# Designing a Minibinder Against an Exposed Leucine and Its Neighboring Loop

A single leucine near the end of a helix, with a lysine before it and a tyrosine after it, is the residue this binder touches most. The target belongs to a protein family that helps assemble iron–sulfur clusters.

Target, FeS cluster biogenesis domain-containing protein from Enterococcus (possibly one domain of it): MELVISEEAKDYIEKKVPSYQKVVLDFEDGDSPFKINASSCGLDVGFRLVLLQDADESKLDFSNYQSTVNTSMGEVYLKESSKLYLDDNTRLVFDPKYMRLQLKGDNSGTIANSVEIYEA

Starting minibinder, 72 residues, the first parent sequence: SMLNTPEDVARFRKLQKMAAALPEELRRKVADHLARNVPKGMTLNGYEGFVRRAMKMADKEARRKARRARNQ

Predicted complex (target, then binder):
């Protein structure tokens, strides 16, 4: 599968979090090694972008994040449970109307209407 | 529209039969995905991709369950 992060999305992300060591396209399935408060919307799947400041793998369990994809932001770690929802050609884009990130697929349409950014 | 030709309809019906053979939790996820994403631009190829990924996930889980049973 391919993930493309648009330049607008990258700019938006890096304006909020200018420095990071690893990028995770996380998925809310009730099992997360990251300390973040998650909210859920009944009309949307729970994708979120986690930008790690300290990516010491000896301190975090990455067993559910074995897959990576190369992007304009470097390698992005994918949660294995989320692969069901990811298209072969997936895009992370910026929607300026609502000032939010969206996840879209060439064949899946809009996968997630809103992808929140977390720093961890 | 996702279903434009008789060939599309036949393909969709075959995929629905494949989805009906999934474990209950995955059947619900396939139905929810279809309902959520057809209005958001999902194609028939997208539906097929989801069904086949769900089948792969079901097979992987069945293999894990068999492994755990042998180790107990």
């Amino acid at each position: 599968m391919e993930l493309v992060i648009s330049e607008e999305a990258k700019d938006y992300i890096e304006k909020k979090v200018p420095s990071y060591q690893k990028v995770v396209l996380d998925f809310e399935d009730g099992d997360s090694p990251f300390k973040i408060n998650a909210s859920s919307c009944g009309l949307d799947v729970g994708f979120r972008l986690v930008l790690l400041q300290d990516a010491d793998e000896s301190k975090l369990d990455f067993s559910n994040y074995q897959s990576t994809v190369n992007t304009s932001m470097g390698e992005v770690y994918l949660k294995e449970s989320s692969k069901l929802y990811l298209d072969d050609n997936t895009r992370l884009v910026f929607d300026p109307k609502y000032m939010r990130l969206q996840l879209k697929g060439d064949n899946s349409g809009t996968i997630a209407n809103s992808v929140e950014i977390y720093e961890a | 529209s996702m279903l434009n030709t008789p060939e599309d309809v036949a393909r969709f019906r075959k995929l629905q039969k494949m989805a009906a053979a999934l474990p209950e939790e995955l059947r619900r996820k396939v139905a929810d995905h279809l309902a959520r994403n057809v209005p958001k631009g999902m194609t028939l190829n997208g539906y097929e991709g989801f069904v086949r990924r769900a089948m792969k996930m079901a097979d992987k889980e069945a293999r894990r369950k068999a492994r755990r049973a042998r180790n107990q």

The leucine is target Leu84. Binder Lys29 (helix 2) and binder Phe50, Arg53 and Met57 (helix 3) all lie against it, and Phe50 also reaches target Tyr85. The rest of the site is mostly a target loop, Asn107 to Asn113. There, the side chain of binder Asn37 hydrogen-bonds to the backbone of Ser108 and Thr110, the backbone of binder Lys40 pairs with that of Thr110, and binder Met42 rests on Ser108. Binder Thr43 bonds to Asn107 through both backbone and side chain, with binder Asn45 alongside.

All structures and outcomes here are computed: a model's scoring of its own predicted interface, not a laboratory measurement, decides each one. Whether any of these designs really binds is unknown. Each mutant is compared with the parent sequence, the best design so far, and takes its place only if predicted to be better.

## K40E and M42Y

Binder Lys40, in the loop after helix 2, pairs backbone to backbone with target Thr110 and lies against it. Binder Met42, two residues on, rests on target Ser108. What do the replacements K40E and M42Y do together?

Result: Computed binding goes down sharply, and the parent sequence stays. The model settles on no reliable placement, so there are no new contacts to read. One replacement reverses a charge and the other adds a bulky ring; either could be responsible, and this mutant can't separate them.

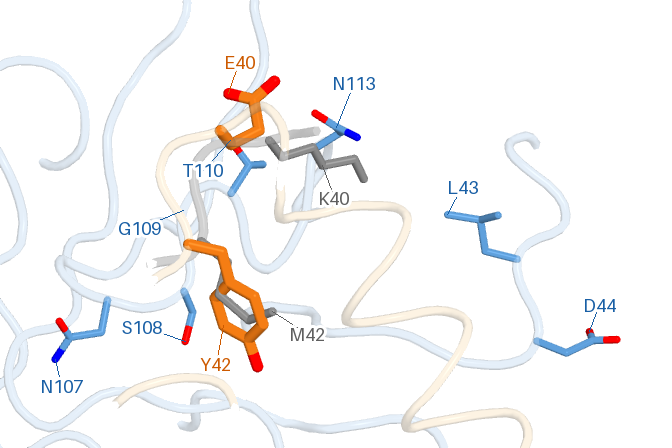
Close-up of K40E and M42Y, with the old side chains in gray, the new ones in orange and target residues, including Ser108, Thr110 and Asn113, in blue. In every panel, a dashed line is a polar contact in that particular model; the text follows the consensus of the predictions, so the two can differ.

## R36Q and F50A

Binder Arg36, on helix 2, lies against target Leu43. Binder Phe50, on helix 3, covers target Leu84 and Tyr85. How does a mutant with both R36Q and F50A fare?

Result: Predicted affinity decreases by a large margin, so the parent sequence is kept. The modelled complex is too uncertain to show what replaces the old contacts. Alanine is much smaller than phenylalanine, so lost hydrophobic cover over Leu84 is a plausible cause, though R36Q may contribute.

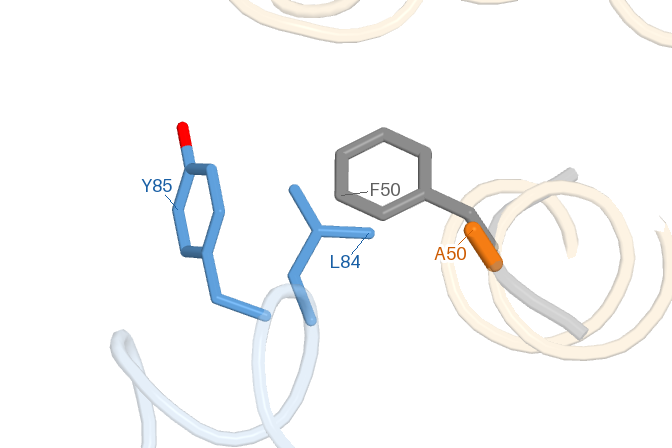
Close-up of F50A, the variant laid onto the earlier design's pose, with target Leu84 and Tyr85.

## R53H

Binder Arg53, on helix 3, lies against target Leu84, and its side chain hydrogen-bonds to that residue's backbone. Can a histidine do the same work in R53H?

Result: This replacement is expected to hurt badly, and the parent sequence remains. No dependable pose emerges for His53. With only one edit, the loss belongs to this position; histidine's shorter side chain probably can't match both the reach and the bonding of arginine.

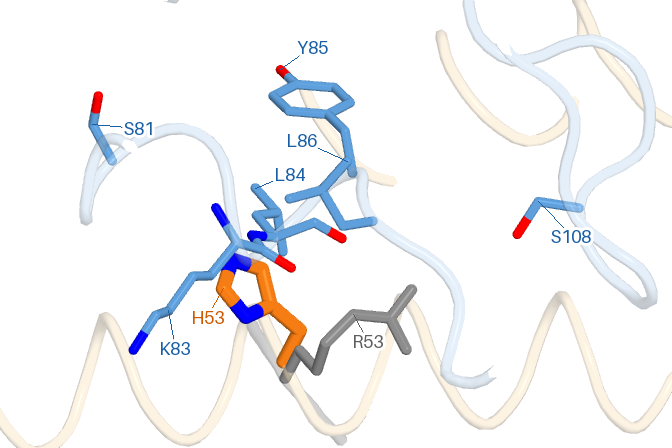
Close-up of R53H, the variant laid onto the earlier design's pose, with target residues including Lys83, Leu84 and Leu86.

## K17E and K40Q

Binder Lys17, on helix 1, has no steady contact with the target. Binder Lys40 still pairs with the backbone of target Thr110. What follows from K17E and K40Q together?

Result: Computed binding goes up, and this mutant becomes the new parent sequence. Gln40 keeps the backbone pairing and the contact with Thr110, and adds a hydrogen bond to target Asn113. A polar amide plausibly suits that asparagine, but Glu17, which still touches nothing steadily, can't be ruled out as a contributor.

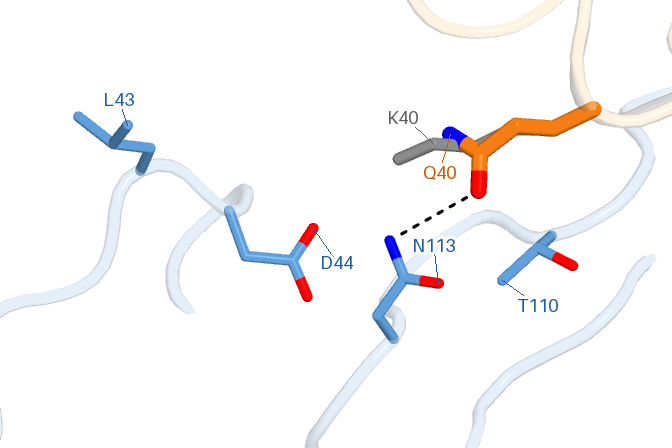
Close-up of K40Q, with target Leu43, Asp44, Thr110 and Asn113.

## N45T and G46I

Binder Asn45, on helix 3, lies against target Asn107. Its neighbor Gly46 only grazes the same residue. What happens when N45T and G46I are made at once?

Result: The pair is expected to reduce affinity greatly; the parent sequence carries on unchanged. The model can't place this mutant with any certainty. Isoleucine brings a branched side chain where glycine has none, so crowding near Asn107 is a reasonable suspicion, with N45T a possible partner in the loss.

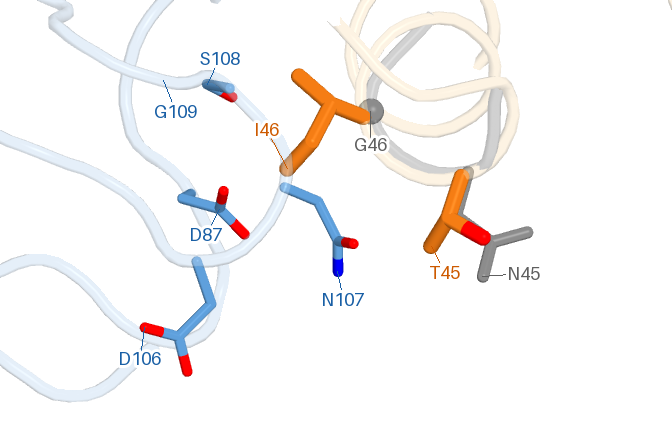
Close-up of N45T and G46I, the variant laid onto the earlier design's pose, with target residues including Asn107 and Ser108.

## Q40W and G46S

Binder Gln40 now pairs with target Thr110 and bonds to target Asn113, while Gly46 still skims Asn107. How does the interface take Q40W together with G46S?

Result: Predicted affinity falls steeply, and the parent sequence holds its place. The new contacts can't be read, because the predicted placement is unreliable. Tryptophan is far larger than glutamine and serine is larger than glycine, so size may be the trouble at either position.

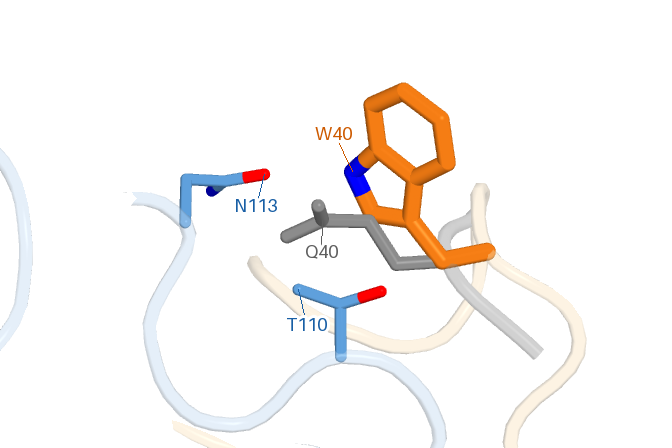
Close-up of Q40W, the variant laid onto the earlier design's pose, with target Thr110 and Asn113.

## A21K and M57F

Binder Ala21, on helix 1, makes no steady contact with the target. Binder Met57, on helix 3, lies against target Leu84. Do A21K and M57F help or hurt?

Result: They are expected to help, and the mutant becomes the new parent sequence. Lys21 still has no steady contact, whereas Phe57 now lies against target Ser81, Lys83 and Leu84. The broader contact of a nonpolar ring is the likelier reason, although A21K isn't tested apart from it.

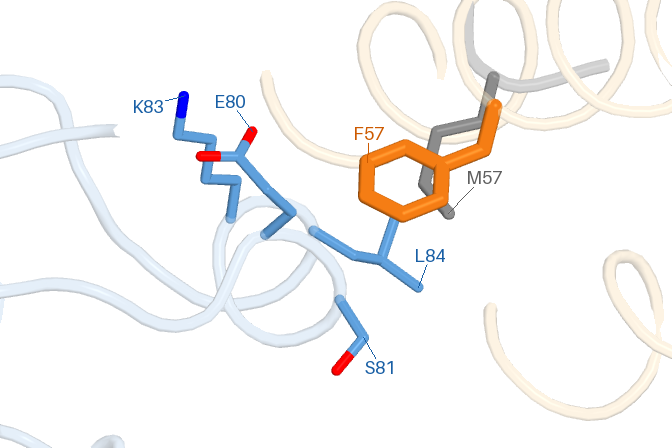
Close-up of M57F, with target Glu80, Ser81, Lys83 and Leu84.

## Q40Y

In the current parent sequence, binder Gln40 has its backbone pairing and its contact with target Thr110. What does an aromatic side chain do here, in Q40Y?

Result: Computed binding goes down, so the parent sequence stays. Tyr40 only brushes target Gly109 and Thr110, and the backbone pairing is gone. Nearby, binder Asn37 loses its bond to the backbone of Ser108. The bulk of the ring probably disturbs this stretch of loop.

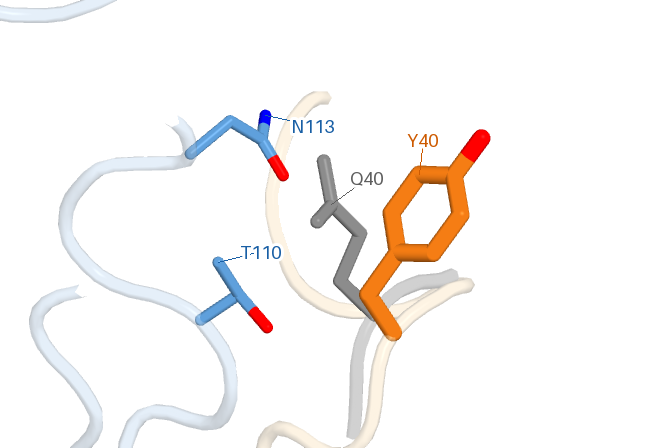
Close-up of Q40Y, with target Thr110 and Asn113.

## G46A and F57L

Binder Gly46 grazes target Asn107, and binder Phe57 covers target Ser81, Lys83 and Leu84. What is the effect of G46A with F57L?

Result: This mutant is expected to bind much more weakly, and the parent sequence is retained. Its pose is too doubtful for the contacts to be compared. Leucine gives up the aromatic ring, and alanine adds a methyl group where there was none; the blame can't be divided between them.

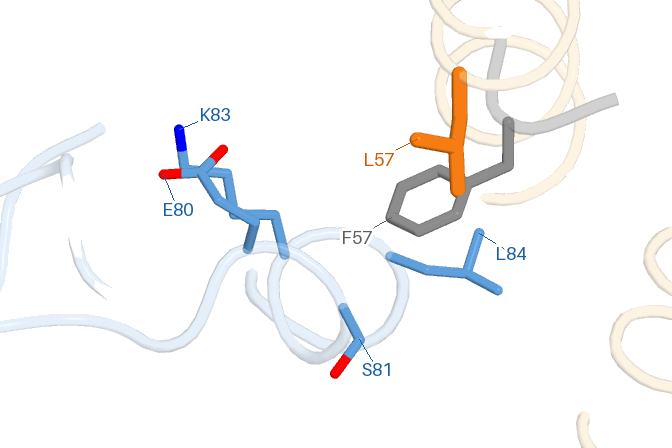
Close-up of F57L, with target Glu80, Ser81, Lys83 and Leu84.

## R36Y and N45Y

In this parent sequence, the side chain of binder Arg36 hydrogen-bonds to the backbone of target Ile111, and binder Asn45 lies against target Asn107. Can tyrosines serve at both places, in R36Y and N45Y?

Result: Predicted affinity decreases markedly, and the parent sequence is not replaced. Tyr36 swaps the bond at Ile111 for one to target Asn113, while Tyr45 still lies against Asn107. Contacts this similar don't explain so large a drop.

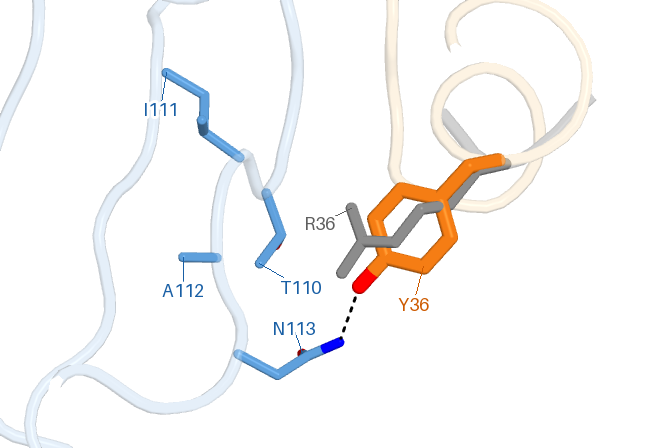
Close-up of R36Y, with target Thr110, Ile111, Ala112 and Asn113.

## Q40R and G46A

Binder Gln40 pairs with target Thr110, and binder Gly46 sits beside target Asn107. How does the design respond to Q40R and G46A in one mutant?

Result: Computed binding drops heavily, leaving the parent sequence in place. No trustworthy arrangement is predicted, so neither new residue's contacts can be described. Arg40 adds charge and length, and Ala46 adds a little bulk; this mutant alone doesn't say which matters.

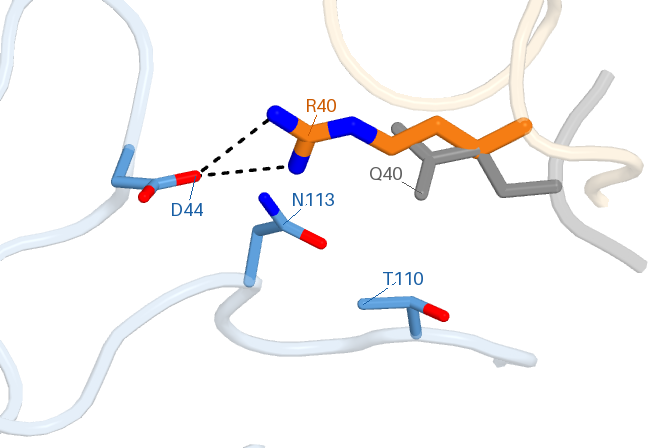
Close-up of Q40R, with target Asp44, Thr110 and Asn113.

## F57Y

Binder Phe57 lies against target Ser81, Lys83 and Leu84. F57Y keeps the ring and adds a hydroxyl group. Does that small difference count?

Result: It is expected to reduce affinity, and the parent sequence remains. Tyr57 has no steady contact with the target at all. The added polar group probably fits poorly at a spot where the nonpolar ring rests on leucine.

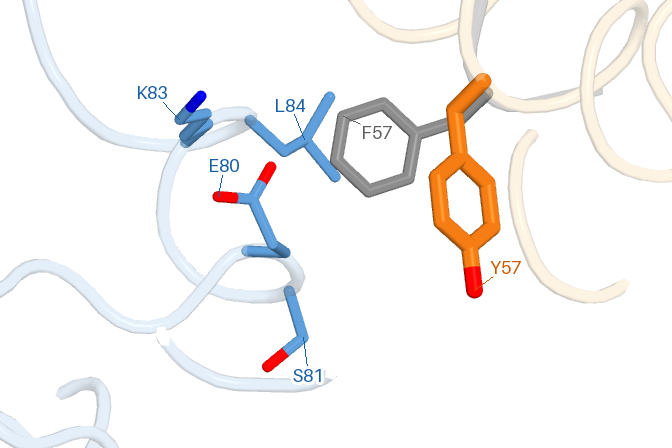
Close-up of F57Y, with target Glu80, Ser81, Lys83 and Leu84.

## K29R and R53A

Binder Lys29, on helix 2, lightly touches target Leu84 and Tyr85. The side chain of binder Arg53 now bonds to the backbone of target Lys83, Leu84 and Leu86. What becomes of the interface with K29R and R53A?

Result: A severe loss of affinity is predicted, and the parent sequence stands. The mutant can't be placed with confidence. Alanine has no polar group to replace arginine's bonds, which likely costs a good deal, while the share due to K29R is unknown.

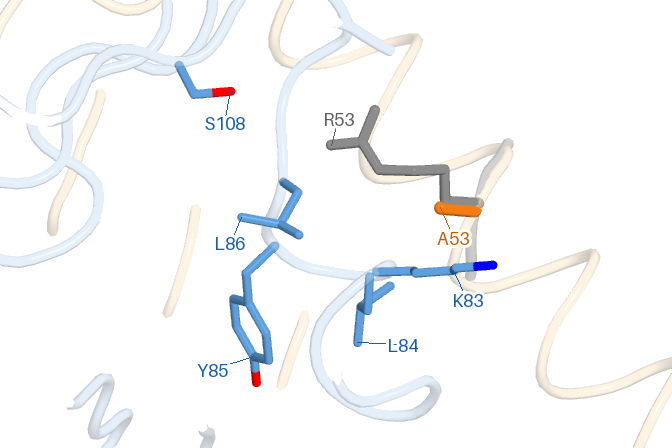
Close-up of R53A, the variant laid onto the earlier design's pose, with target residues including Lys83, Leu84 and Leu86.

## N37D

The side chain of binder Asn37, on helix 2, hydrogen-bonds to the backbone of target Ser108 and Thr110. N37D keeps nearly the same size but exchanges a neutral amide for a negative charge. Is size enough?

Result: Computed binding goes down sharply, so the parent sequence is kept. Asp37 has no steady contact with the target. As the only edit, it points to the amide itself: the charged group probably can't take over its bonds to the loop.

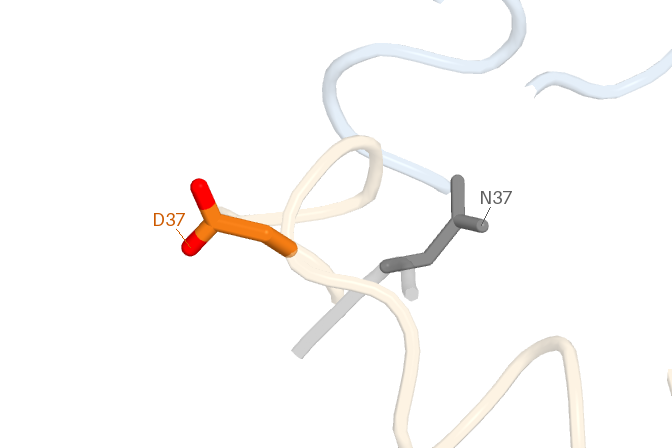
Close-up of N37D, the old binder laid onto the new pose, with no target residue close enough to be drawn.

## H33T

Binder His33, on helix 2, makes only light contact with target Tyr85 and Ser108. What does the smaller threonine do in H33T?

Result: This replacement is expected to enhance affinity, and the mutant becomes the new parent sequence. Yet Thr33 only skims Tyr85, and binder Asn37 loses its bond to the backbone of Thr110. The contacts don't account for the gain; relief from histidine's bulk is a guess at most.

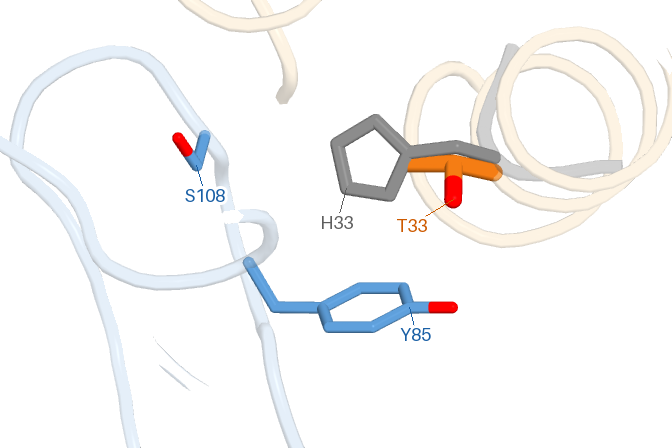
Close-up of H33T, with target Tyr85 and Ser108.

## Q40R

Binder Gln40 pairs through its backbone with target Thr110 and lies against it. Here Q40R is the only replacement. Does the arginine matter by itself?

Result: Predicted affinity is essentially unchanged, and the parent sequence stays. Arg40 keeps both the backbone pairing and the contact with Thr110, which probably explains the tie. This casts suspicion on G46A in the earlier mutant that paired it with Q40R, though that one was built on a parent sequence with His33.

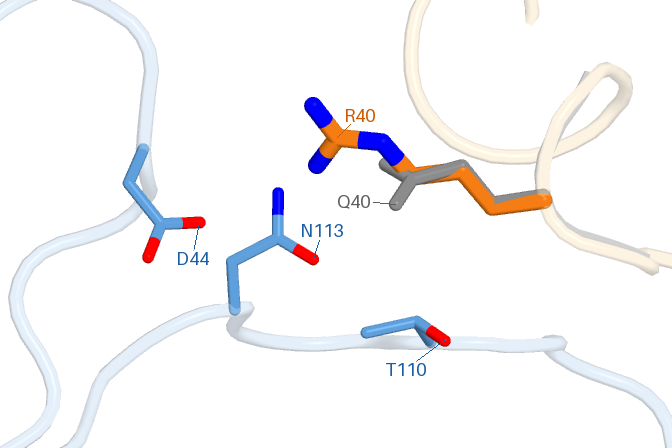
Close-up of Q40R, with target Asp44, Thr110 and Asn113.

## G46T and F50V

Binder Gly46 grazes target Asn107, and binder Phe50 covers target Leu84 and Tyr85. What do G46T and F50V do in combination?

Result: Together they are expected to hurt severely, and the parent sequence persists. The model offers no firm pose. Valine covers less surface than phenylalanine, and threonine is bulkier than glycine; both are plausible causes, and neither is isolated.

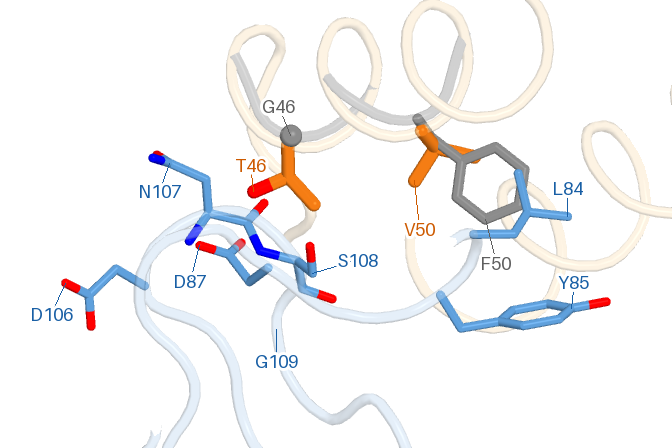
Close-up of G46T and F50V, the variant laid onto the earlier design's pose, with target residues including Leu84, Tyr85 and Asn107.

## M42F

Binder Met42 rests on target Ser108. M42F stays hydrophobic but trades a flexible chain for a rigid ring. Is that an acceptable exchange?

Result: Predicted affinity decreases greatly, and the parent sequence holds. Phe42 has no reliably predicted position. Since this is the only edit, hydrophobic character alone seems not to be enough; the ring's shape is the probable problem.

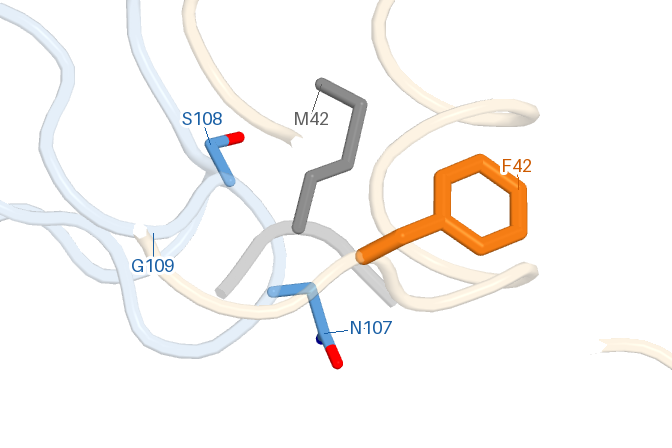
Close-up of M42F, the variant laid onto the earlier design's pose, with target Asn107, Ser108 and Gly109.

## M42S

The same methionine, still resting on target Ser108, can also be made small and polar. How does M42S compare?

Result: Computed binding goes down by a wide margin, and the parent sequence is unchanged. Again no clear placement is predicted. Serine is probably too short and too polar to replace methionine's nonpolar contact.

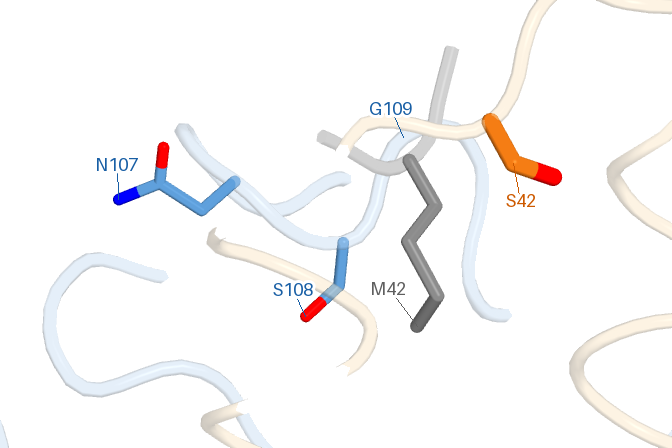
Close-up of M42S, the variant laid onto the earlier design's pose, with target Asn107, Ser108 and Gly109.

## The final design

The overall best is the parent sequence carrying K17E, A21K, H33T, K40Q and M57F. Its computed binding is far better than that of the starting design, and its interface is predicted with confidence.

Final binder: SMLNTPEDVARFRKLQEMAAKLPEELRRKVADTLARNVPQGMTLNGYEGFVRRAMKFADKEARRKARRARNQ

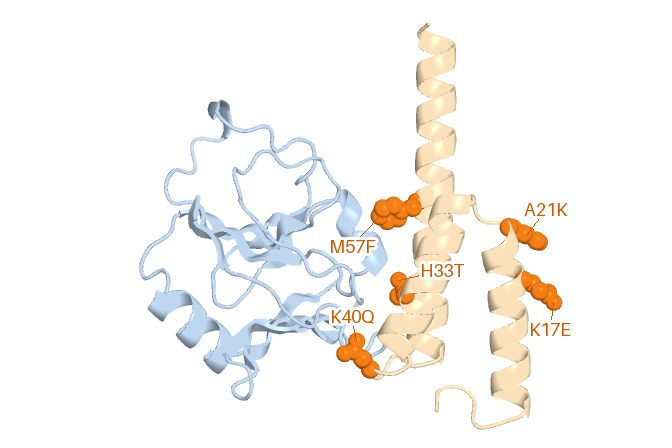
The whole final complex, with the target in pale blue, the binder in pale orange and the side chains that differ from the start as orange spheres.

## What this target wants from a binder

Around target Leu84, the predictions favor a nonpolar ring at binder position 57. Phenylalanine arrives in a mutant that improves, tyrosine alone loses the contact, and leucine fails only alongside G46A. Phenylalanine at position 50 is also the safest choice, since alanine and valine both appear in much weaker mutants, though never alone. Position 53 needs arginine, which both touches Leu84 and bonds to the backbone around it; histidine alone is predicted to be far worse.

Along the target loop, position 37 wants the neutral amide of asparagine, not a negative charge. Position 42 wants methionine: a ring and a small polar group each fail there alone. Position 40 works mainly through its backbone pairing with Thr110, so glutamine and arginine serve about equally well. Tyrosine breaks that pairing, and tryptophan and glutamate are suspect, having failed only in company.

Glycine is the cautious choice at position 46. Every mutant that replaces it does much worse, always with a second edit present, and the Q40R comparison adds to the suspicion. Arginine at 36 and asparagine at 45 are also best left alone, on similarly entangled evidence. At position 33, threonine is favored over histidine for reasons the contacts don't reveal. The effects of K17E and A21K, both away from the interface, remain unresolved.